# Mutating a minibinder against an invasion associated locus B family protein

The starting design is a 64-residue minibinder with helices, loops and a short strand near its C-terminus. It has no reliably predicted position on its target, an invasion associated locus B family protein from Paracoccaceae, possibly represented here by a single domain.

Target sequence: MRRWILSTILVLSSFSQVFAGYEDTLLFSKGYWTVELTYNTDENSYWCSAKTANRRGQEFSVTAFENGTIVVFIFDNRWSLAKRPVRFLIDIDYSRWQIDGTADNIAVSIALSNNEKAGKFITELAQGSAVALFNMEERRLATFSLKGSRAALTELIDCWRKISVTDPFRTSTDPF

Starting binder sequence: MTRSARERDREELRELADEEAGYSYEDLADSEDGRPFRRRRRSHIRYFARDGFADALSSIRPID

Predicted structure:
Amino acid sequence: MRRWILSTILVLSSFSQVFAGYEDTLLFSKGYWTVELTYNTDENSYWCSAKTANRRGQEFSVTAFENGTIVVFIFDNRWSLAKRPVRFLIDIDYSRWQIDGTADNIAVSIALSNNEKAGKFITELAQGSAVALFNMEERRLATFSLKGSRAALTELIDCWRKISVTDPFRTSTDPF
Amino acid sequence: MTRSARERDREELRELADEEAGYSYEDLADSEDGRPFRRRRRSHIRYFARDGFADALSSIRPID
């Protein structure tokens, strides 16, 4: 009886330690796209991610942080990029975008401004068939399907609206 | 470019993207609704958010 109780306690303690850090909740899936809510328990912060992956293990995501920032990430775990500014090309079907973004380790990123160009870029991702990453020598580095992206990006906005409203710090400061 | 040529090019883009996606009904890791379900991928963003990833705003512009 006492040994059985001690074993149960040990198992629960080990499980709790493994669980520290992040909690992911799958909210939506359609086509090749998913939407997840992530809670970072160490920072007490949330983000929403609409994302897809490909056969090469690369990932394309549109991530909305609780502070209102939207960042597009492209990940490749084979990369080892020094943290620096980087210029690259994004094709959404036949539209080409030149990006001055950031490289860091396994990612390149696009931190979107709240402007008309960012709105058009997101609209093209929602309405397109494919998105591709190229370097400035026009070598294709990644390709992703946009099948399901419109529904996923809609769910992303709904998720983002929820985390922005439910921010614990906002309830203490909002008189409206 | 004609409308028919644009439609052919768009179909080729879809085929390339589907090929790169690489999922099949045989890629079963979990099933949430009793249907075949693609293996859920863990987000790589955790590795950056854990380290306090800071983004300077990016410049984006359409080109020809």

Nothing here is measured in a lab: structures and outcomes alike are computed. Every mutation is in the binder, and each variant is compared with the parent sequence, the best design up to that point.

## A17->L and A21->E

Is this pair favourable or unfavourable for predicted binding? Neither; it looks neutral. A larger hydrophobic side chain in helix 2 and an acid in the following loop leave the binder unplaced, with no contacts to interpret.

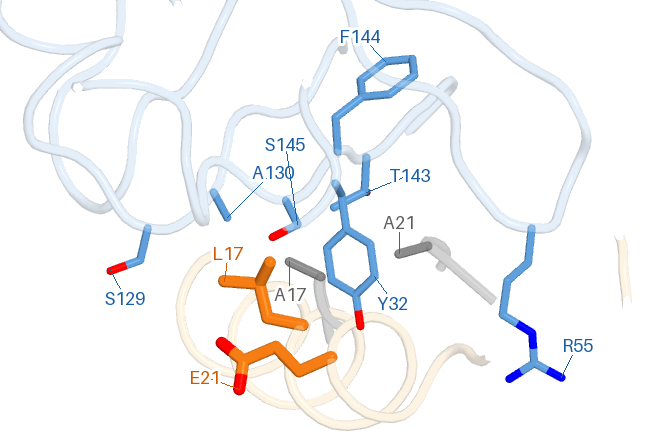
A17->L and A21->E near target Y32, R55 and F144, with old side chains gray, new ones orange and target residues blue. Here and below, any dashes link polar atoms that lie close in one sampled model; a bond that most other predictions lack is treated as absent in the text.

## A21->Q, F53->M and L57->V

Is this variant predicted to bind more strongly than the parent sequence? No, about equally. These loop mutations add an amide, remove an aromatic ring and shorten a hydrophobic side chain, but the binder's position stays uncertain.

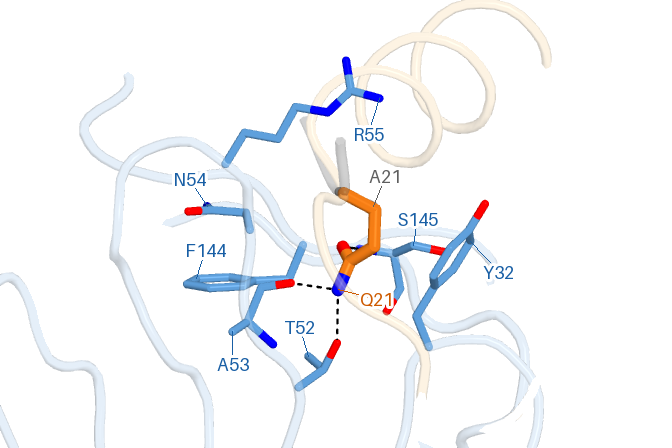
A21->Q near target Y32, A53 and R55.

## D55->E and R61->K

Would these mutations be worth keeping? Not especially; predicted binding barely changes. Both preserve charge, one in a loop and one in the strand, and neither design docks convincingly.

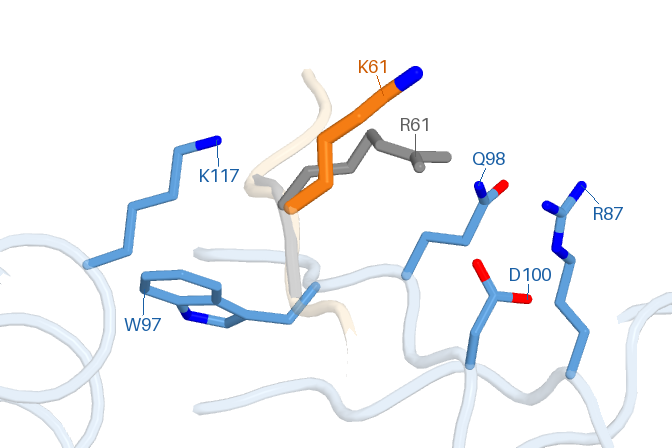
R61->K near target W97, Q98 and K117.

## S4->L and G22->I

Do these mutations help or hurt predicted binding? They help, and both are carried forward. The binder now settles on the target, with loop residue I22 against target A53, N54 and R55. Isoleucine supplies packing surface that glycine lacks and restricts the backbone. L4, in helix 1, finds no lasting partner, so I22 is the likelier contributor, though it is not tested alone.

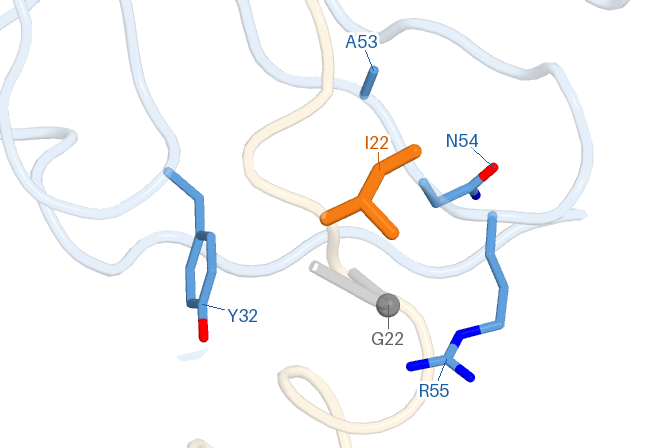
G22->I beside target Y32, A53, N54 and R55.

## R40->A and R41->S

Is this variant a stronger predicted binder than the parent sequence? No, it is roughly equivalent. In helix 4, position 40 loses a hydrogen bond to target N105 and most of its contact with target I106. Position 41 keeps touching target F75 but gives up its salt bridge to target E59, along with an awkward closeness to the positive target K51. That relief and new contacts elsewhere, including a hydrogen bond from binder Y25 to target E59, may offset the losses.

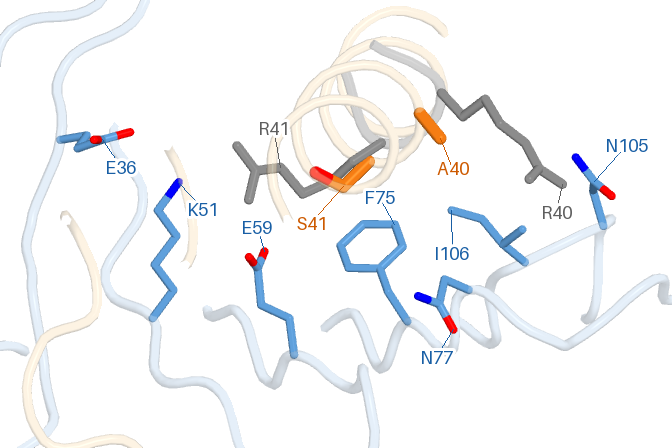
R41->S and R40->A near target K51, E59, F75 and I106.

## E7->V, R8->Y and I45->N

Would this set be worth adopting? No, predicted binding falls sharply, and the binder loses its defined position. E7 and R8 have no consistent target partners in this parent sequence, whereas I45, in helix 4, rests on target W47, F65, F73 and F75. Polar asparagine is a poor match for that aromatic patch, making it a plausible but unproven cause.

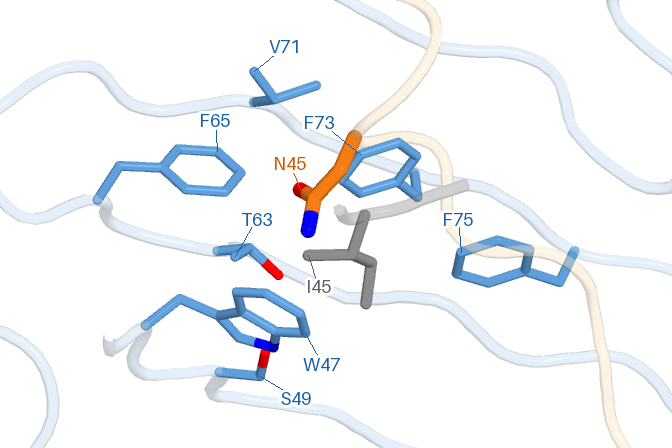
I45->N near target W47, F65, F73 and F75, with the variant overlaid on the earlier design's pose.

## R10->P, S58->A and R61->E

Are these mutations favourable or unfavourable in the prediction? Favourable, and all three join the parent sequence. In helix 2, R10 only grazes target D93 and S129, while proline nestles against target D93 and Y94. Loop residue A58 loses serine's side-chain hydrogen bond to target A111 but keeps the backbone one. In the strand, E61 retains a backbone bond to target Q98 and adds a salt bridge to target K117, which a positive side chain cannot make. The credit cannot be divided among them.

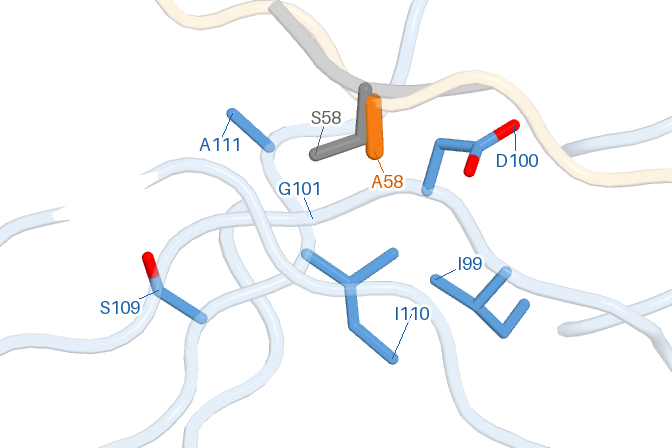
S58->A beside target S109, I110 and A111.

## E7->V, A21->G and F53->L

Is this variant expected to bind more tightly than the parent sequence? No, far more weakly, with no dependable placement. Beforehand, binder E7 brushes target E138, A21 lies against target Y32, and F53 covers target F65, T69 and V71. Glycine may loosen its loop, and leucine may cover less than a flat ring does. E7->V also appears in the previous steep decline, so it cannot be dismissed.

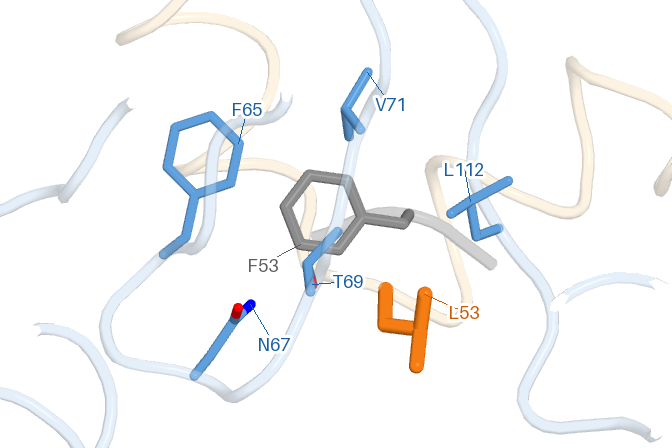
F53->L near target F65, T69 and V71.

## E20->A

Is this mutation worth keeping? No, predicted binding declines. At the end of helix 2, alanine preserves the backbone hydrogen bond to target R55 but loses glutamate's contact with target R56. Binder L16 also comes away from target T143. This lone mutation suggests that a long, acidic side chain suits the spot beside the target's two arginines.

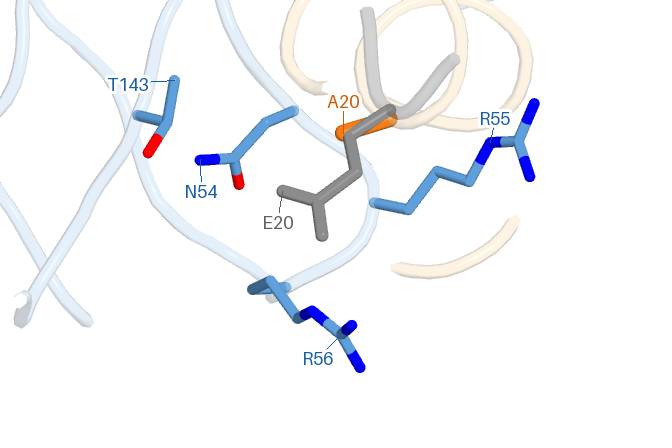
E20->A beside target N54, R55 and R56.

## R8->W and A17->Y

Does this pair favour or disfavour predicted binding? It strongly disfavours it. Loop residue R8 forms a salt bridge with target D91, despite the nearby positive target R96, while tryptophan holds no partner. A17 sits against target F144 and S145. Tyrosine keeps the latter, reaches target Y32, A53 and N54, and hydrogen-bonds to the target A53 backbone. However, binder L13 leaves target A130 and A132, and binder R14 leaves target S129. The bulky ring may push helix 2 away, although the lost salt bridge could also matter.

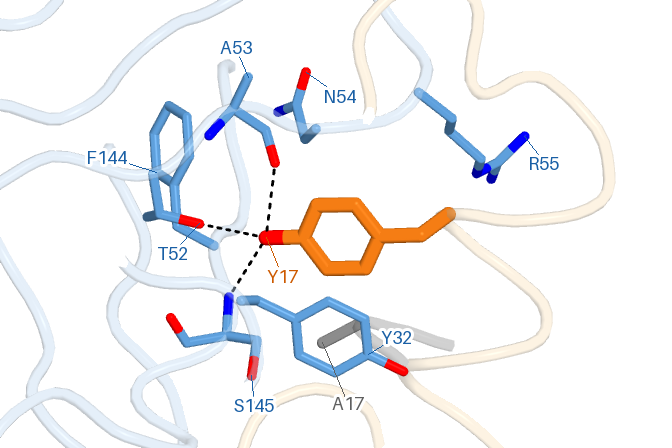
A17->Y near target Y32, A53 and S145, with the old binder overlaid on the new pose.

## E7->K, R40->W and R46->P

Is this variant predicted to be stronger than the parent sequence? No, weaker. K7 loses glutamate's faint contact with target E138. W40 spreads over target F75, N105, I106 and A107 but drops the hydrogen bond to target N105, and binder H44 loses contact with target F75, D104 and A107, perhaps through crowding. P46 gives up arginine's salt bridge to target E43 and its contact with target W47. Proline may also distort helix 4.

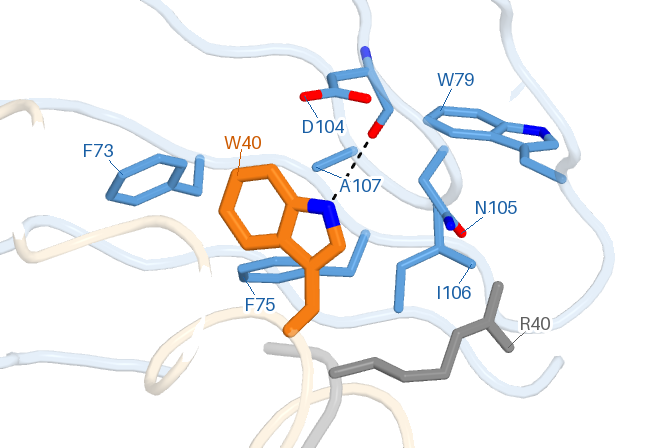
R40->W near target F75, N105, I106 and A107.

## R3->Q, L13->F and R38->K

Would these mutations earn a place in the design? No, modelled binding drops. Position 3 stays clear of the target, and K38 preserves arginine's salt bridge to target D24. In helix 2, F13 keeps leucine's contacts with target A130 and A132 and adds target T143, while binder F37 loses target D76. These modest differences do not clearly explain the decline.

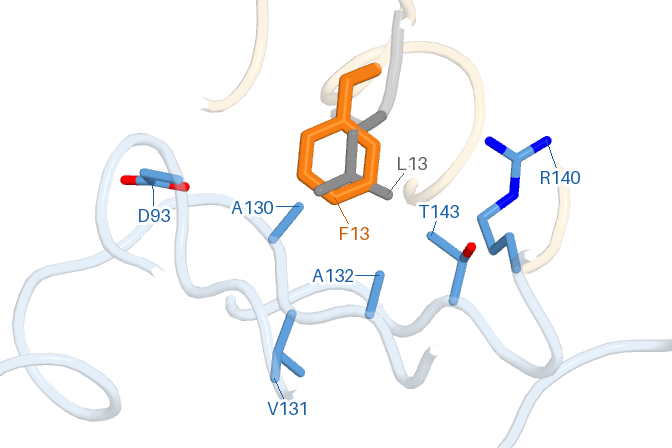
L13->F near target A130, A132 and T143.

## F37->Y, H44->S and I63->V

Is this set favourable or unfavourable for predicted binding? Very unfavourable, and the binder shifts on the target. In helix 4, F37 contacts target F75, D76, N77 and I106, whereas tyrosine holds none of them. H44 lies against target F75, D104, I106 and A107; the smaller serine keeps only F75 of these and bonds to target E59. Near the C-terminus, position 63 trades its backbone bond with target R96 for bonds to target A111 and S113. Poorer helix 4 packing may underlie the shift, but no mutation is isolated.

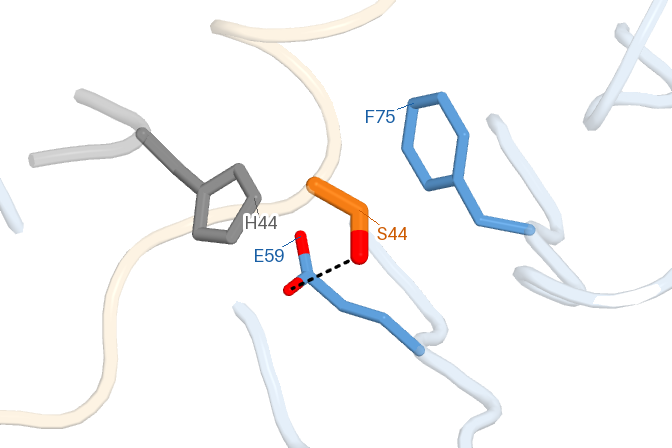
H44->S beside target E59 and F75, with the old binder overlaid on the new pose.

## I22->L, F53->I and E61->A

Does this variant outdo the parent sequence in predicted binding? No, it is much weaker and cannot be placed reliably. Three contact sites change together: I22 on target A53, N54 and R55; F53 on target F65, T69 and V71; and E61 paired with target K117. Alanine cannot form that salt bridge, and the two hydrophobic replacements have different shapes from the originals. Any of them could contribute.

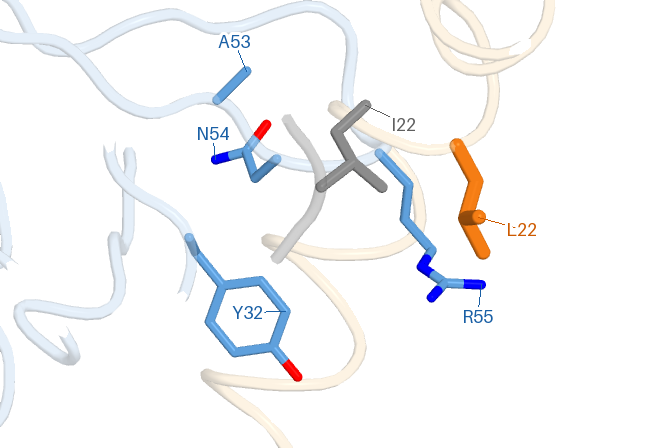
I22->L near target A53, N54 and R55, with the variant overlaid on the earlier design's pose.

## Y25->F and F48->Q

Is this pair worth adopting? No, predicted binding drops steeply and the docking becomes uncertain. Y25, in helix 3, only skims target E36, but F48, in helix 4, lies on target F65, V71, F73 and S109. Putting polar glutamine on this largely hydrophobic surface seems a likelier cause than removing tyrosine's hydroxyl.

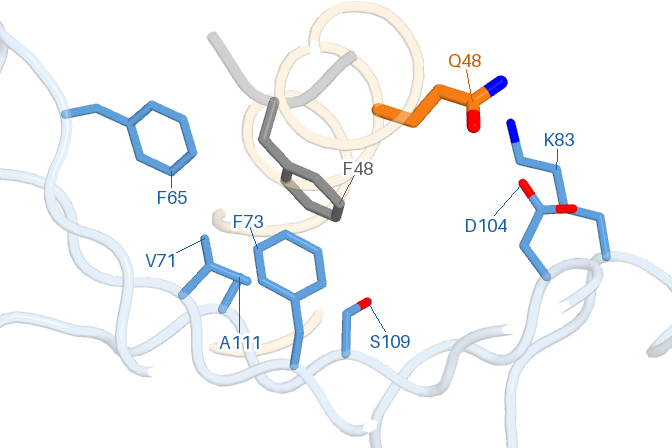
F48->Q near target F65, V71 and F73, with the variant overlaid on the earlier design's pose.

## S24->A

Does this mutation help or hinder predicted binding? It helps, and it is kept. In helix 3, serine contacts target K51, while alanine only brushes target T34. Binder A17 also loses target F144, and binder D18 loses its hydrogen bond to target S145. The contacts do not explain the gain; alanine's greater preference for helices is one possibility.

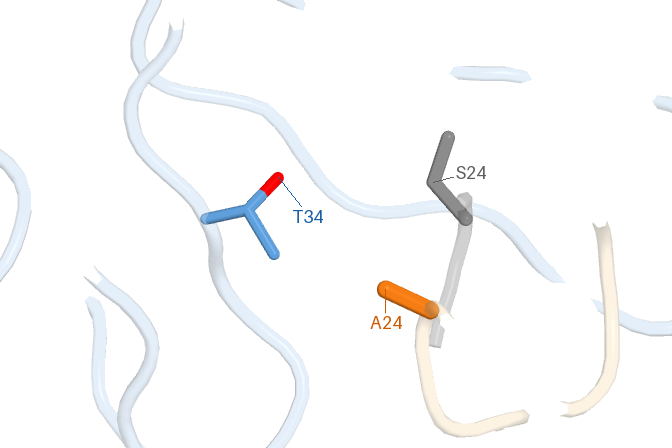
S24->A beside target T34, with the old binder overlaid on the new pose.

## D27->Q and P36->L

Is this variant a stronger predicted binder than the parent sequence? Yes, and both mutations are kept. In helix 3, D27 hardly reaches target A53, whereas the longer, neutral glutamine lies against target T52 and A53 and hydrogen-bonds to the target Y32 backbone. Binder A24 gains a backbone bond to target G31, and binder L28 meets target L26 and T34. Binder R38 loses salt bridges to target D24 and E36 but escapes the like charge of target K51. Position 36 has no lasting target contact either way, though replacing proline may steady helix 4.

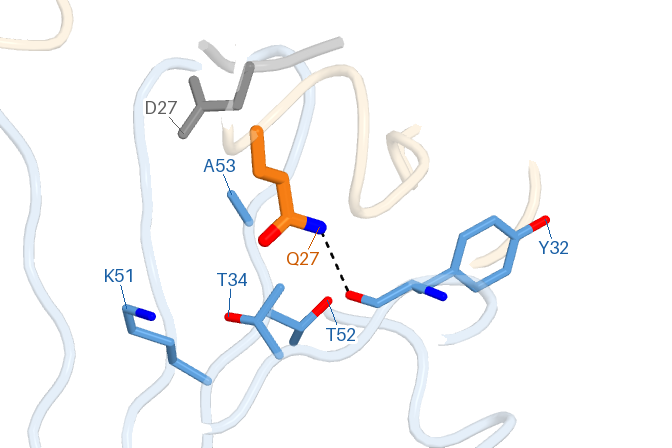
D27->Q near target Y32, T52 and A53.

## What this target wants from a binder

The best design carries S4->L, R10->P, G22->I, S24->A, D27->Q, P36->L, S58->A and R61->E. Its predicted binding is far better than the starting design's, and its interface is modelled with confidence.

Final binder sequence: MTRLARERDPEELRELADEEAIYAYEQLADSEDGRLFRRRRRSHIRYFARDGFADALASIEPID

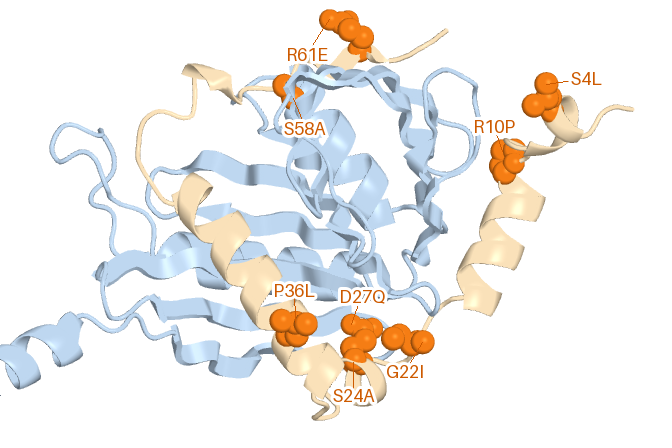
The final complex, with the target pale blue, the binder pale orange and side chains that differ from the start as orange spheres.

Most mutations come in groups, so the preferences at single positions are largely inferred. The predictions favour hydrophobic binder residues F37, I45, F48 and F53, along with H44, over the target surface formed by W47, F65, V71, F73 and F75. They also favour isoleucine at binder position 22 against target A53 to R55, small alanines at 17 and 24, and glutamine at 27 to reach the target Y32 backbone.

Around these, the favoured design matches charges: binder R8 with target D91, E20 with target R56, R46 with target E43, and E61 with target K117. Its C-terminal segment forms backbone bonds with target R96, Q98, D100 and A111, while binder I60 lies against target W97, I99 and F121.

The predictions argue against polar replacements on the aromatic patch, proline at binder position 46, and trimming binder E20 to alanine. They also give no support to extra bulk at binder positions 13, 17 or 40, where larger rings touch more of the target but each comes in a variant predicted to bind less well.